Scientist: The target is a glutathione S-transferase from Rhodospirillales, and the starting design is a 65-residue minibinder.

Target: MSDLTIYGTYASRATRNIWMALELGIDYSLESVDTRKGEQKGDDYLAVNPNARVPALRDGDLVLWESLAINLYLAKKYGGELAPLSLEDEARAIQWSMWALTEAESHCVVIIQNLMGHAGITDEMLETAHADVARPLKVLEGALQGRDHLLGAEFTVADLNVASVLGTLQRAKYDLGPYPKVAAWLTRCTARPAAKKMAEERAAYLAAQKD

Starting binder: KVNVEEMSEEEAKEVLLIRLEGYESSDYDEKLQEAHKQNILELVNDAEKKFGDVESVPIGRRVLS

What is the site like?

Colleague: The target offers a largely nonpolar patch at I112, L115 and M116, beside H118, and positive charges at R171, K173 and R202. Its A11, T35 and R36 also take part, as does the tail from A203 to D211. The binder's first helix makes most of the contacts. All the structures here are computed, and every verdict on binding is a prediction from a modeled interface, not a measurement.

Scientist: The starting design is our template, then. What does E21→D do?

Colleague: The binder's E21 forms a salt bridge with the target's R171 and rests against A11, M116 and L206. Shortening it is predicted to weaken binding severely, and no reliable pose emerges. Aspartate keeps the charge, so the likely problem is reach.

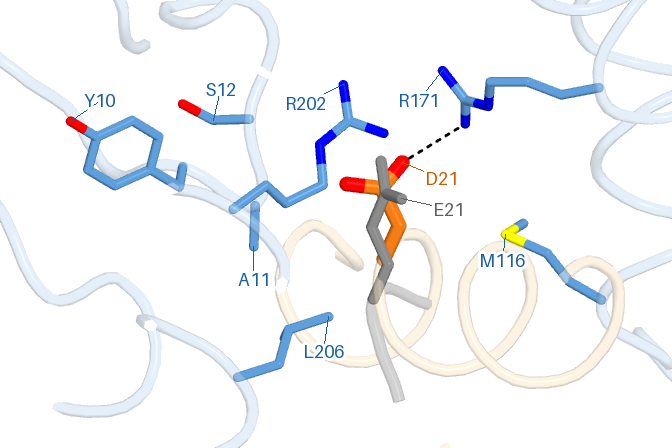
E21→D near target A11, M116, R171 and L206, with the old side chain gray, the new one orange and target residues blue. Dashes in these pictures mark polar contacts in a single prediction; a bond that most other predictions lack is treated as absent in the text.

Scientist: What about V2→N, R19→I, R62→N and V63→H together?

Colleague: V2 grazes the target's L115, while R19 hydrogen-bonds to that residue's backbone and touches M116. R62 and V63 hold the target's tail, at A207 and at Q209 and D211. This variant is predicted to be very damaging, and its placement is uncertain. Losing the arginines' hydrogen bonds may contribute, but no swap can be singled out.

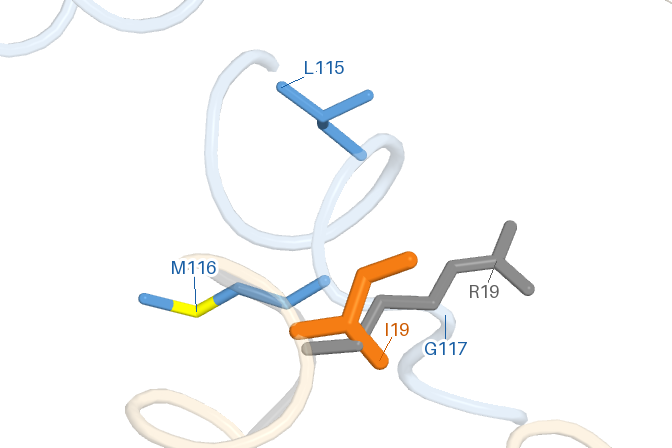
R19→I, overlaid on the template's pose, near target L115, M116 and G117.

Scientist: And I18→L alone?

Colleague: I18 lies against the target's L115 and M116. The swap is predicted to be harmless. Leucine keeps those contacts and also touches I112, so the patch seems to accept either nonpolar shape. The template stays.

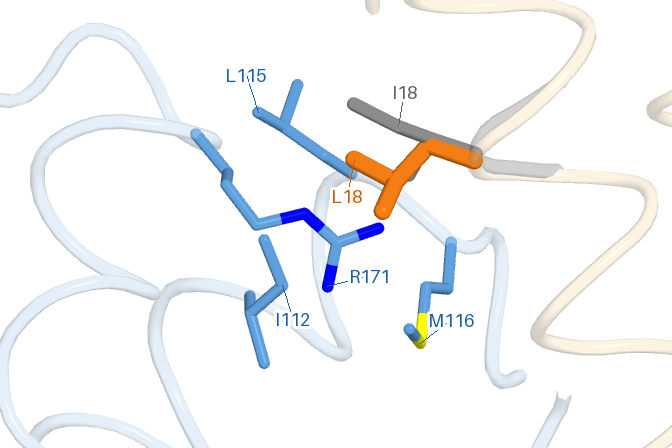
I18→L beside target I112, L115, M116 and R171.

Scientist: How does a variant with R19→A, S26→G, I59→G and V63→G fare?

Colleague: R19 and V63 have the contacts just described, S26 bonds backbone to backbone with the target's R36, and I59 covers A207. The variant is predicted to bind more weakly, with no dependable pose. Smaller side chains offer less surface and glycine loosens the backbone, so either effect could be responsible.

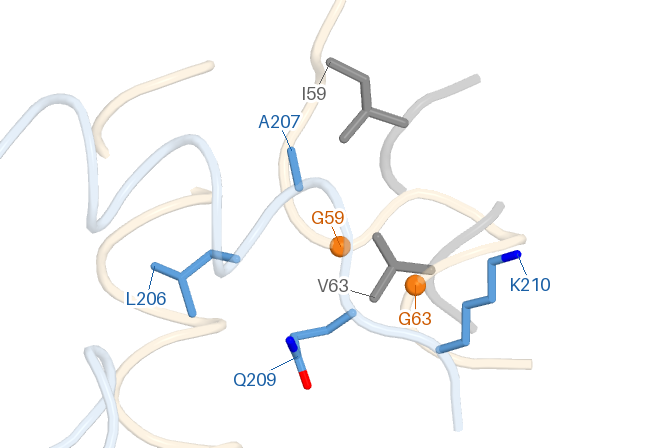
V63→G and I59→G near target L206, A207, Q209 and K210.

Scientist: What happens with L32→E, in the second helix?

Colleague: L32 leans on the target's H118. Glutamate here is predicted to strengthen binding, and this variant becomes the template. E32 only brushes H118, so the contacts don't explain the gain. Perhaps a polar side chain suits this edge better.

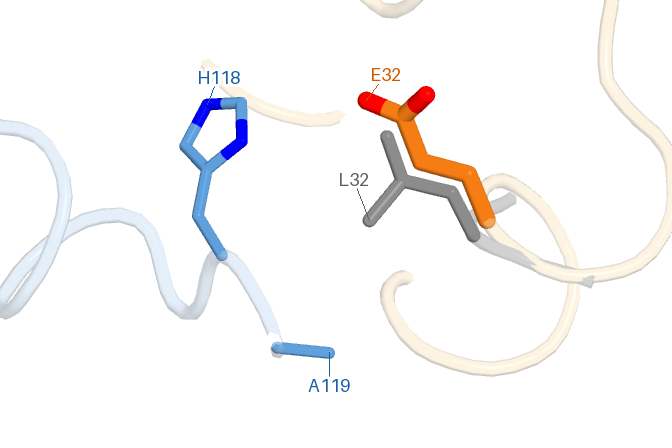
L32→E beside target H118 and A119.

Scientist: Suppose I18→L is paired with R19→M.

Colleague: In this template, I18 touches the target's I112, L115, M116 and R171, and R19 still bonds to the backbone of L115. The pair is predicted to be harmful. L18 keeps the same neighbors, while M19 touches M116 but gives up the hydrogen bond. Since leucine alone changed little earlier, suspicion falls on M19 in this setting, though contacts with the target's R36 and L206 also slip elsewhere.

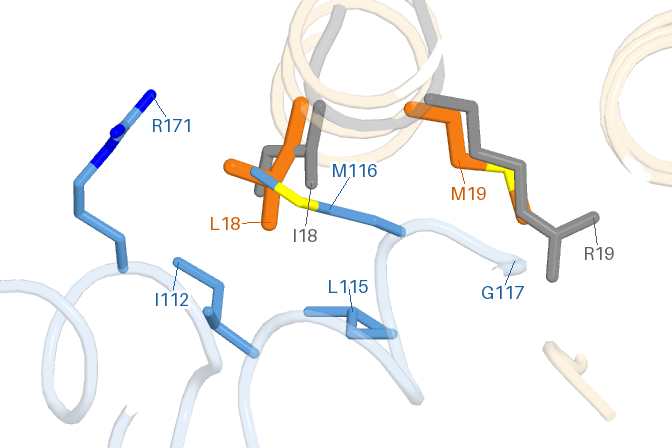
I18→L and R19→M near target I112, L115, M116 and R171.

Scientist: What of E24→F with V63→I?

Colleague: E24 pairs with the target's R36 and lies along L206 and Q209, while V63 now has no lasting contact. These swaps are predicted to be tolerated, with no real gain, so the template stands. F24 rests on R36 and Q209, and I63 meets A207, Q209 and the backbone of D211. The added packing may offset the lost salt bridge and other lost bonds to R36.

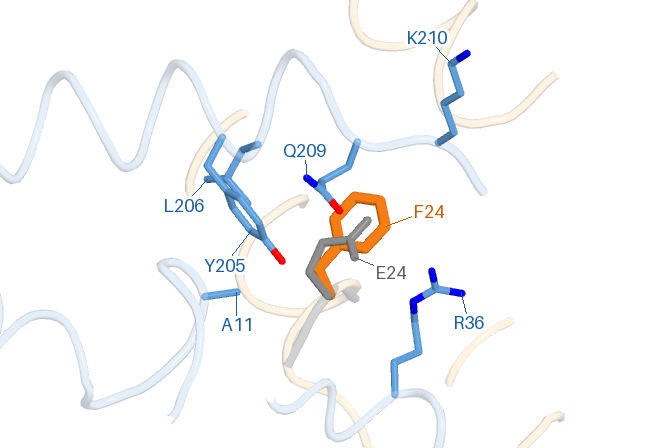
E24→F near target R36, L206, Q209 and K210.

Scientist: And E14→A with S65→V?

Colleague: E14 makes a salt bridge with the target's K173, and S65 skims D211. Binding is predicted to be essentially unchanged, and neither swap is kept. Neither new residue holds a steady contact, which suggests that this salt bridge contributes little.

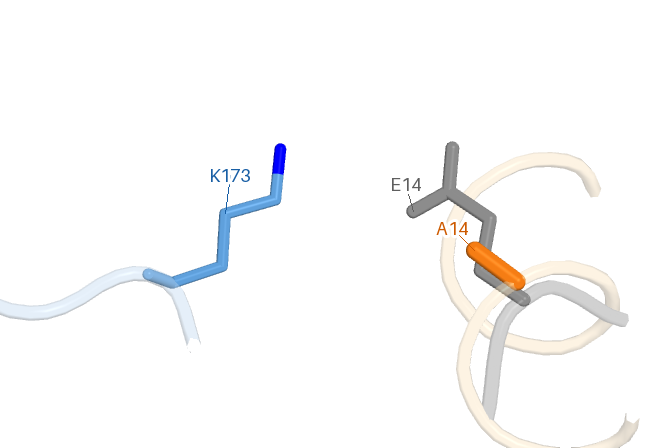
E14→A beside target K173.

Scientist: What if two charges change, through E24→K and Q33→E?

Colleague: E24 is paired with the target's R36, and Q33 touches that arginine and bonds to its backbone. The combination is predicted to be harmless, and the template stays. E33 takes over the salt bridge, while K24 bonds to the backbone of the target's Y205, L206 and A208. It looks like an even trade.

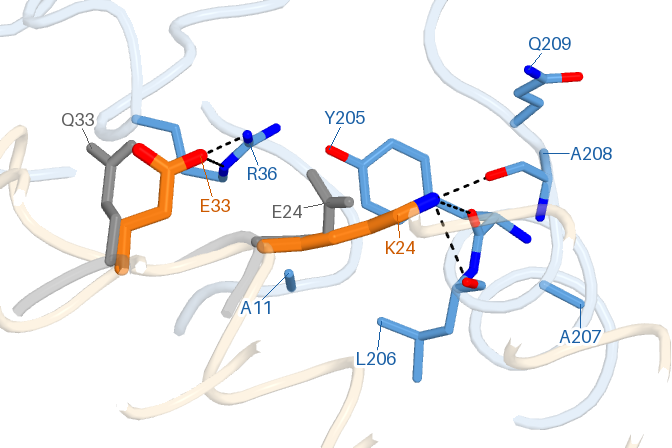
E24→K and Q33→E near target R36, Y205, L206 and A208.

Scientist: How about E24→F with H36→M?

Colleague: E24 again starts out against the target's R36, L206 and Q209, and the binder's H36 touches H118. This variant is predicted to bind more tightly, so both swaps enter the template. F24 lies on Q209 and K210, and M36 spreads over G117 and H118. Elsewhere, the binder's E21 adds a salt bridge with R202. Flexible methionine may fit the loop well, but it is not tested alone, so the credit is shared.

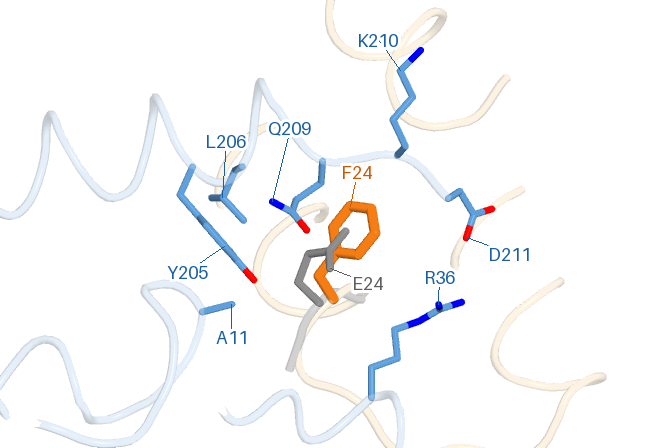
E24→F near target R36, Q209, K210 and D211.

Scientist: What do L17→M and Y23→E do?

Colleague: L17 sits on the target's A203 and L206. Y23 lies against R36 and D211 and hydrogen-bonds to both. The swaps are predicted to be highly damaging, leaving no trustworthy pose. Glutamate removes the ring and could bring a negative charge near D211, a plausible cause, although M17 may also matter.

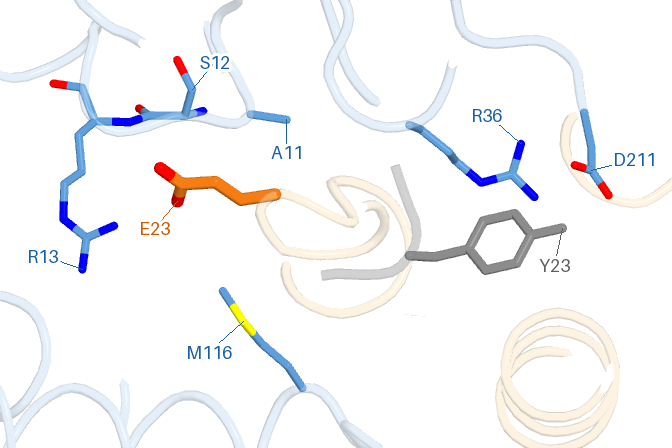
Y23→E, overlaid on the template's pose, near target R36 and D211.

Scientist: And E11→D by itself?

Colleague: E11 has no persistent contact with the target. The swap is predicted to be tolerated without improving binding, and it is set aside. D11 forms a salt bridge with the target's K173, while the binder's M36 loses H118. Again, pairing with that lysine seems to count for little.

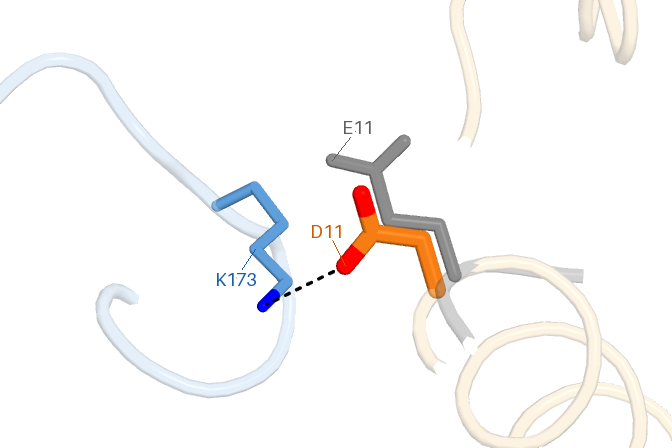
E11→D beside target K173.

Scientist: What if E11→D comes with I18→L, R19→M and G22→M?

Colleague: E11 is free, I18 spans the target's nonpolar patch and R171, R19 holds L115 and M116, and G22 scarcely reaches M116 and H118. The set is predicted to be advantageous and becomes the template. D11 pairs with K173, L18 shifts to R171 and A172, M19 covers L115 and M116, and M22 settles on I112 and M116. L18 with M19 was unfavorable before, so these swaps appear to depend on their surroundings. M22 may fill space that L18 vacates, but no swap is isolated.

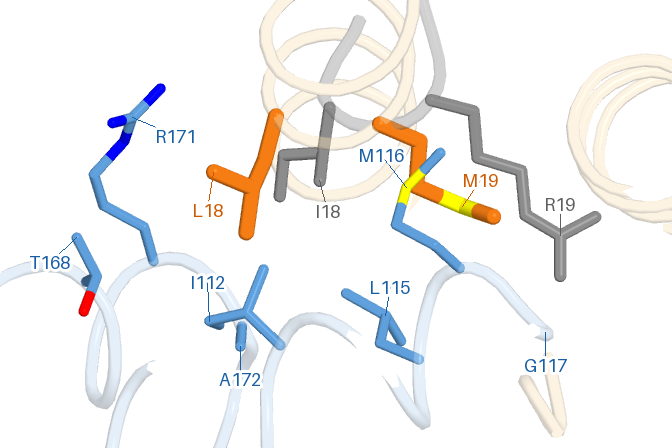
I18→L and R19→M near target L115, M116, R171 and A172.

Scientist: What does M22→K do to that?

Colleague: M22 rests on the target's I112 and M116. Lysine is predicted to be harmless, and the template keeps methionine. K22 touches the same residues, probably because its long carbon stem can stand in for a nonpolar side chain.

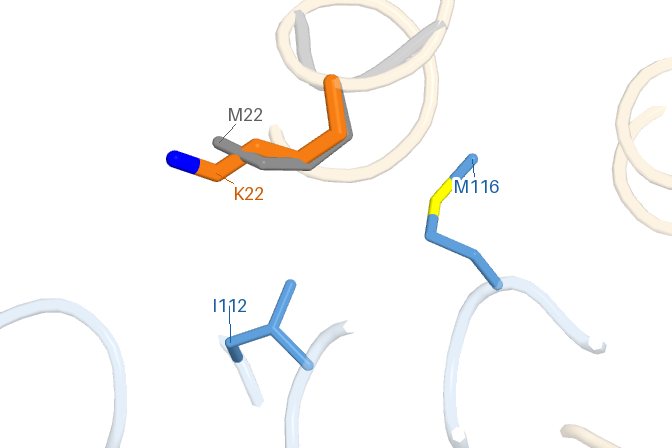
M22→K beside target I112 and M116.

Scientist: And D11→S with M36→W?

Colleague: D11 pairs with the target's K173, and M36 lies on M116 and H118. The variant is predicted to bind about as well as the template, which stays. S11 touches K173 without a salt bridge, W36 keeps methionine's partners, and the binder's E32 gains a hydrogen bond to H118. There appears to be room for a large ring.

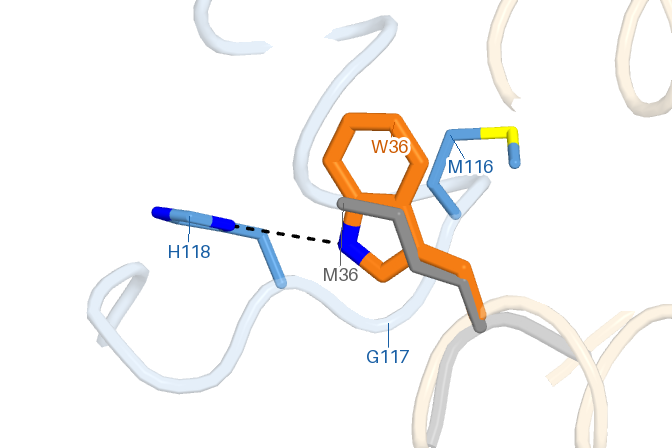
M36→W near target M116, G117 and H118.

Scientist: What about D11→E, L18→I, M19→R and M36→F?

Colleague: D11 meets the target's K173, L18 meets R171 and A172, M19 covers L115 and M116, and M36 covers M116 and H118. These swaps are predicted to weaken binding sharply. R19 regains its bond to L115, but E11 loses the salt bridge and F36 loses M116. I18 moves onto I112, which M22 leaves. Three swaps restore starting residues, so those may fit poorly beside M22. Bulk at position 36 is a less likely cause, given tryptophan's result, though F36 cannot be cleared.

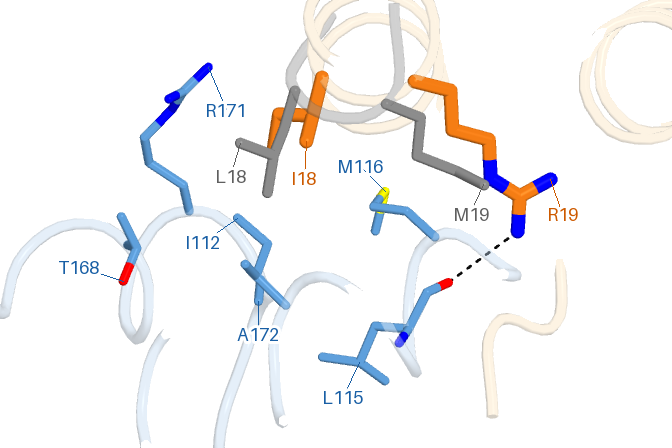
L18→I and M19→R near target I112, L115, M116 and R171.

Scientist: How do L18→E, E21→Y, Y23→K and S25→M fare together?

Colleague: L18 touches the target's R171 and A172, E21 pairs with R171 and R202, Y23 links R36 and D211, and S25 meets A11 and T35. The set is predicted to be harmful. E18 takes over the salt bridges to the arginines, Y21 and M25 reach S12, and K23 pairs with D211 but loses R36. Those charge pairs may not make up for the original side chains' fit, though the blame cannot be divided.

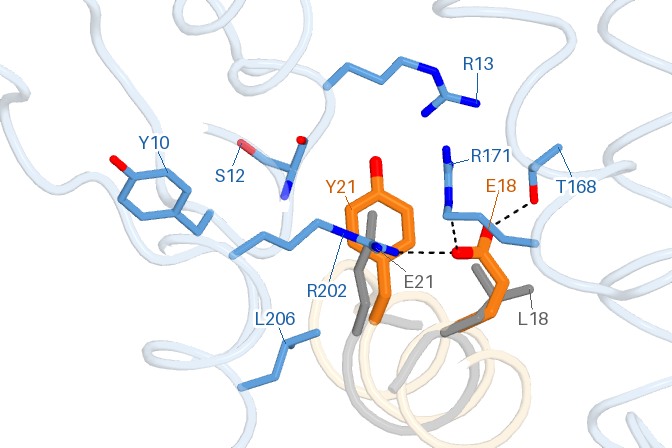
E21→Y and L18→E near target S12, T168, R171 and R202.

Scientist: Which design comes out best overall?

Colleague: The one carrying E11→D, I18→L, R19→M, G22→M, E24→F, L32→E and H36→M. It is predicted to bind far more tightly than the start, with a confidently modeled interface.

Final binder: KVNVEEMSEEDAKEVLLLMLEMYFSSDYDEKEQEAMKQNILELVNDAEKKFGDVESVPIGRRVLS

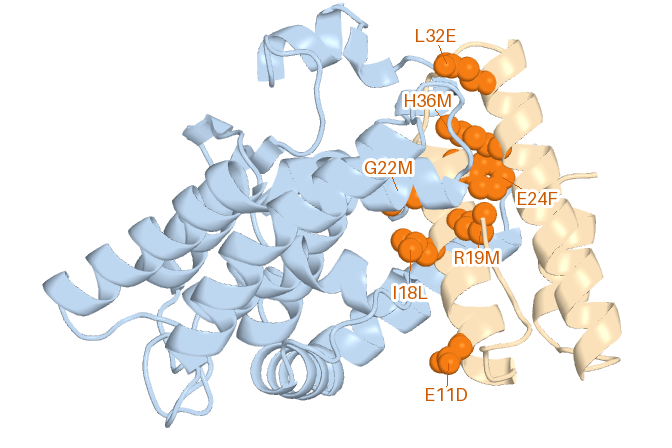
The final complex, with the target pale blue, the binder pale orange and side chains that differ from the start as orange spheres.

Scientist: So what does this target want from a binder?

Colleague: The predictions favor a first helix with glutamate at position 21, long enough to reach the target's R171 and R202. Around it, they favor L18, M19 and a long side chain at 22 as a set, covering the target's I112, L115, M116 and A172. They also appear to favor Y23 between the target's R36 and D211, though it is only changed alongside other residues.

In the second helix, the predictions favor glutamate over leucine at 32, and methionine or tryptophan at 36 against the target's M116 and H118. The binder's I59, R62 and V63 hold the target's tail. Position 24 accepts varied chemistry, and salt bridges to the target's K173 seem optional. The changes to avoid are shortening E21 and, less certainly, replacing Y23 with a charged residue, stripping the tail contacts, or adopting only part of the set at 18, 19 and 22.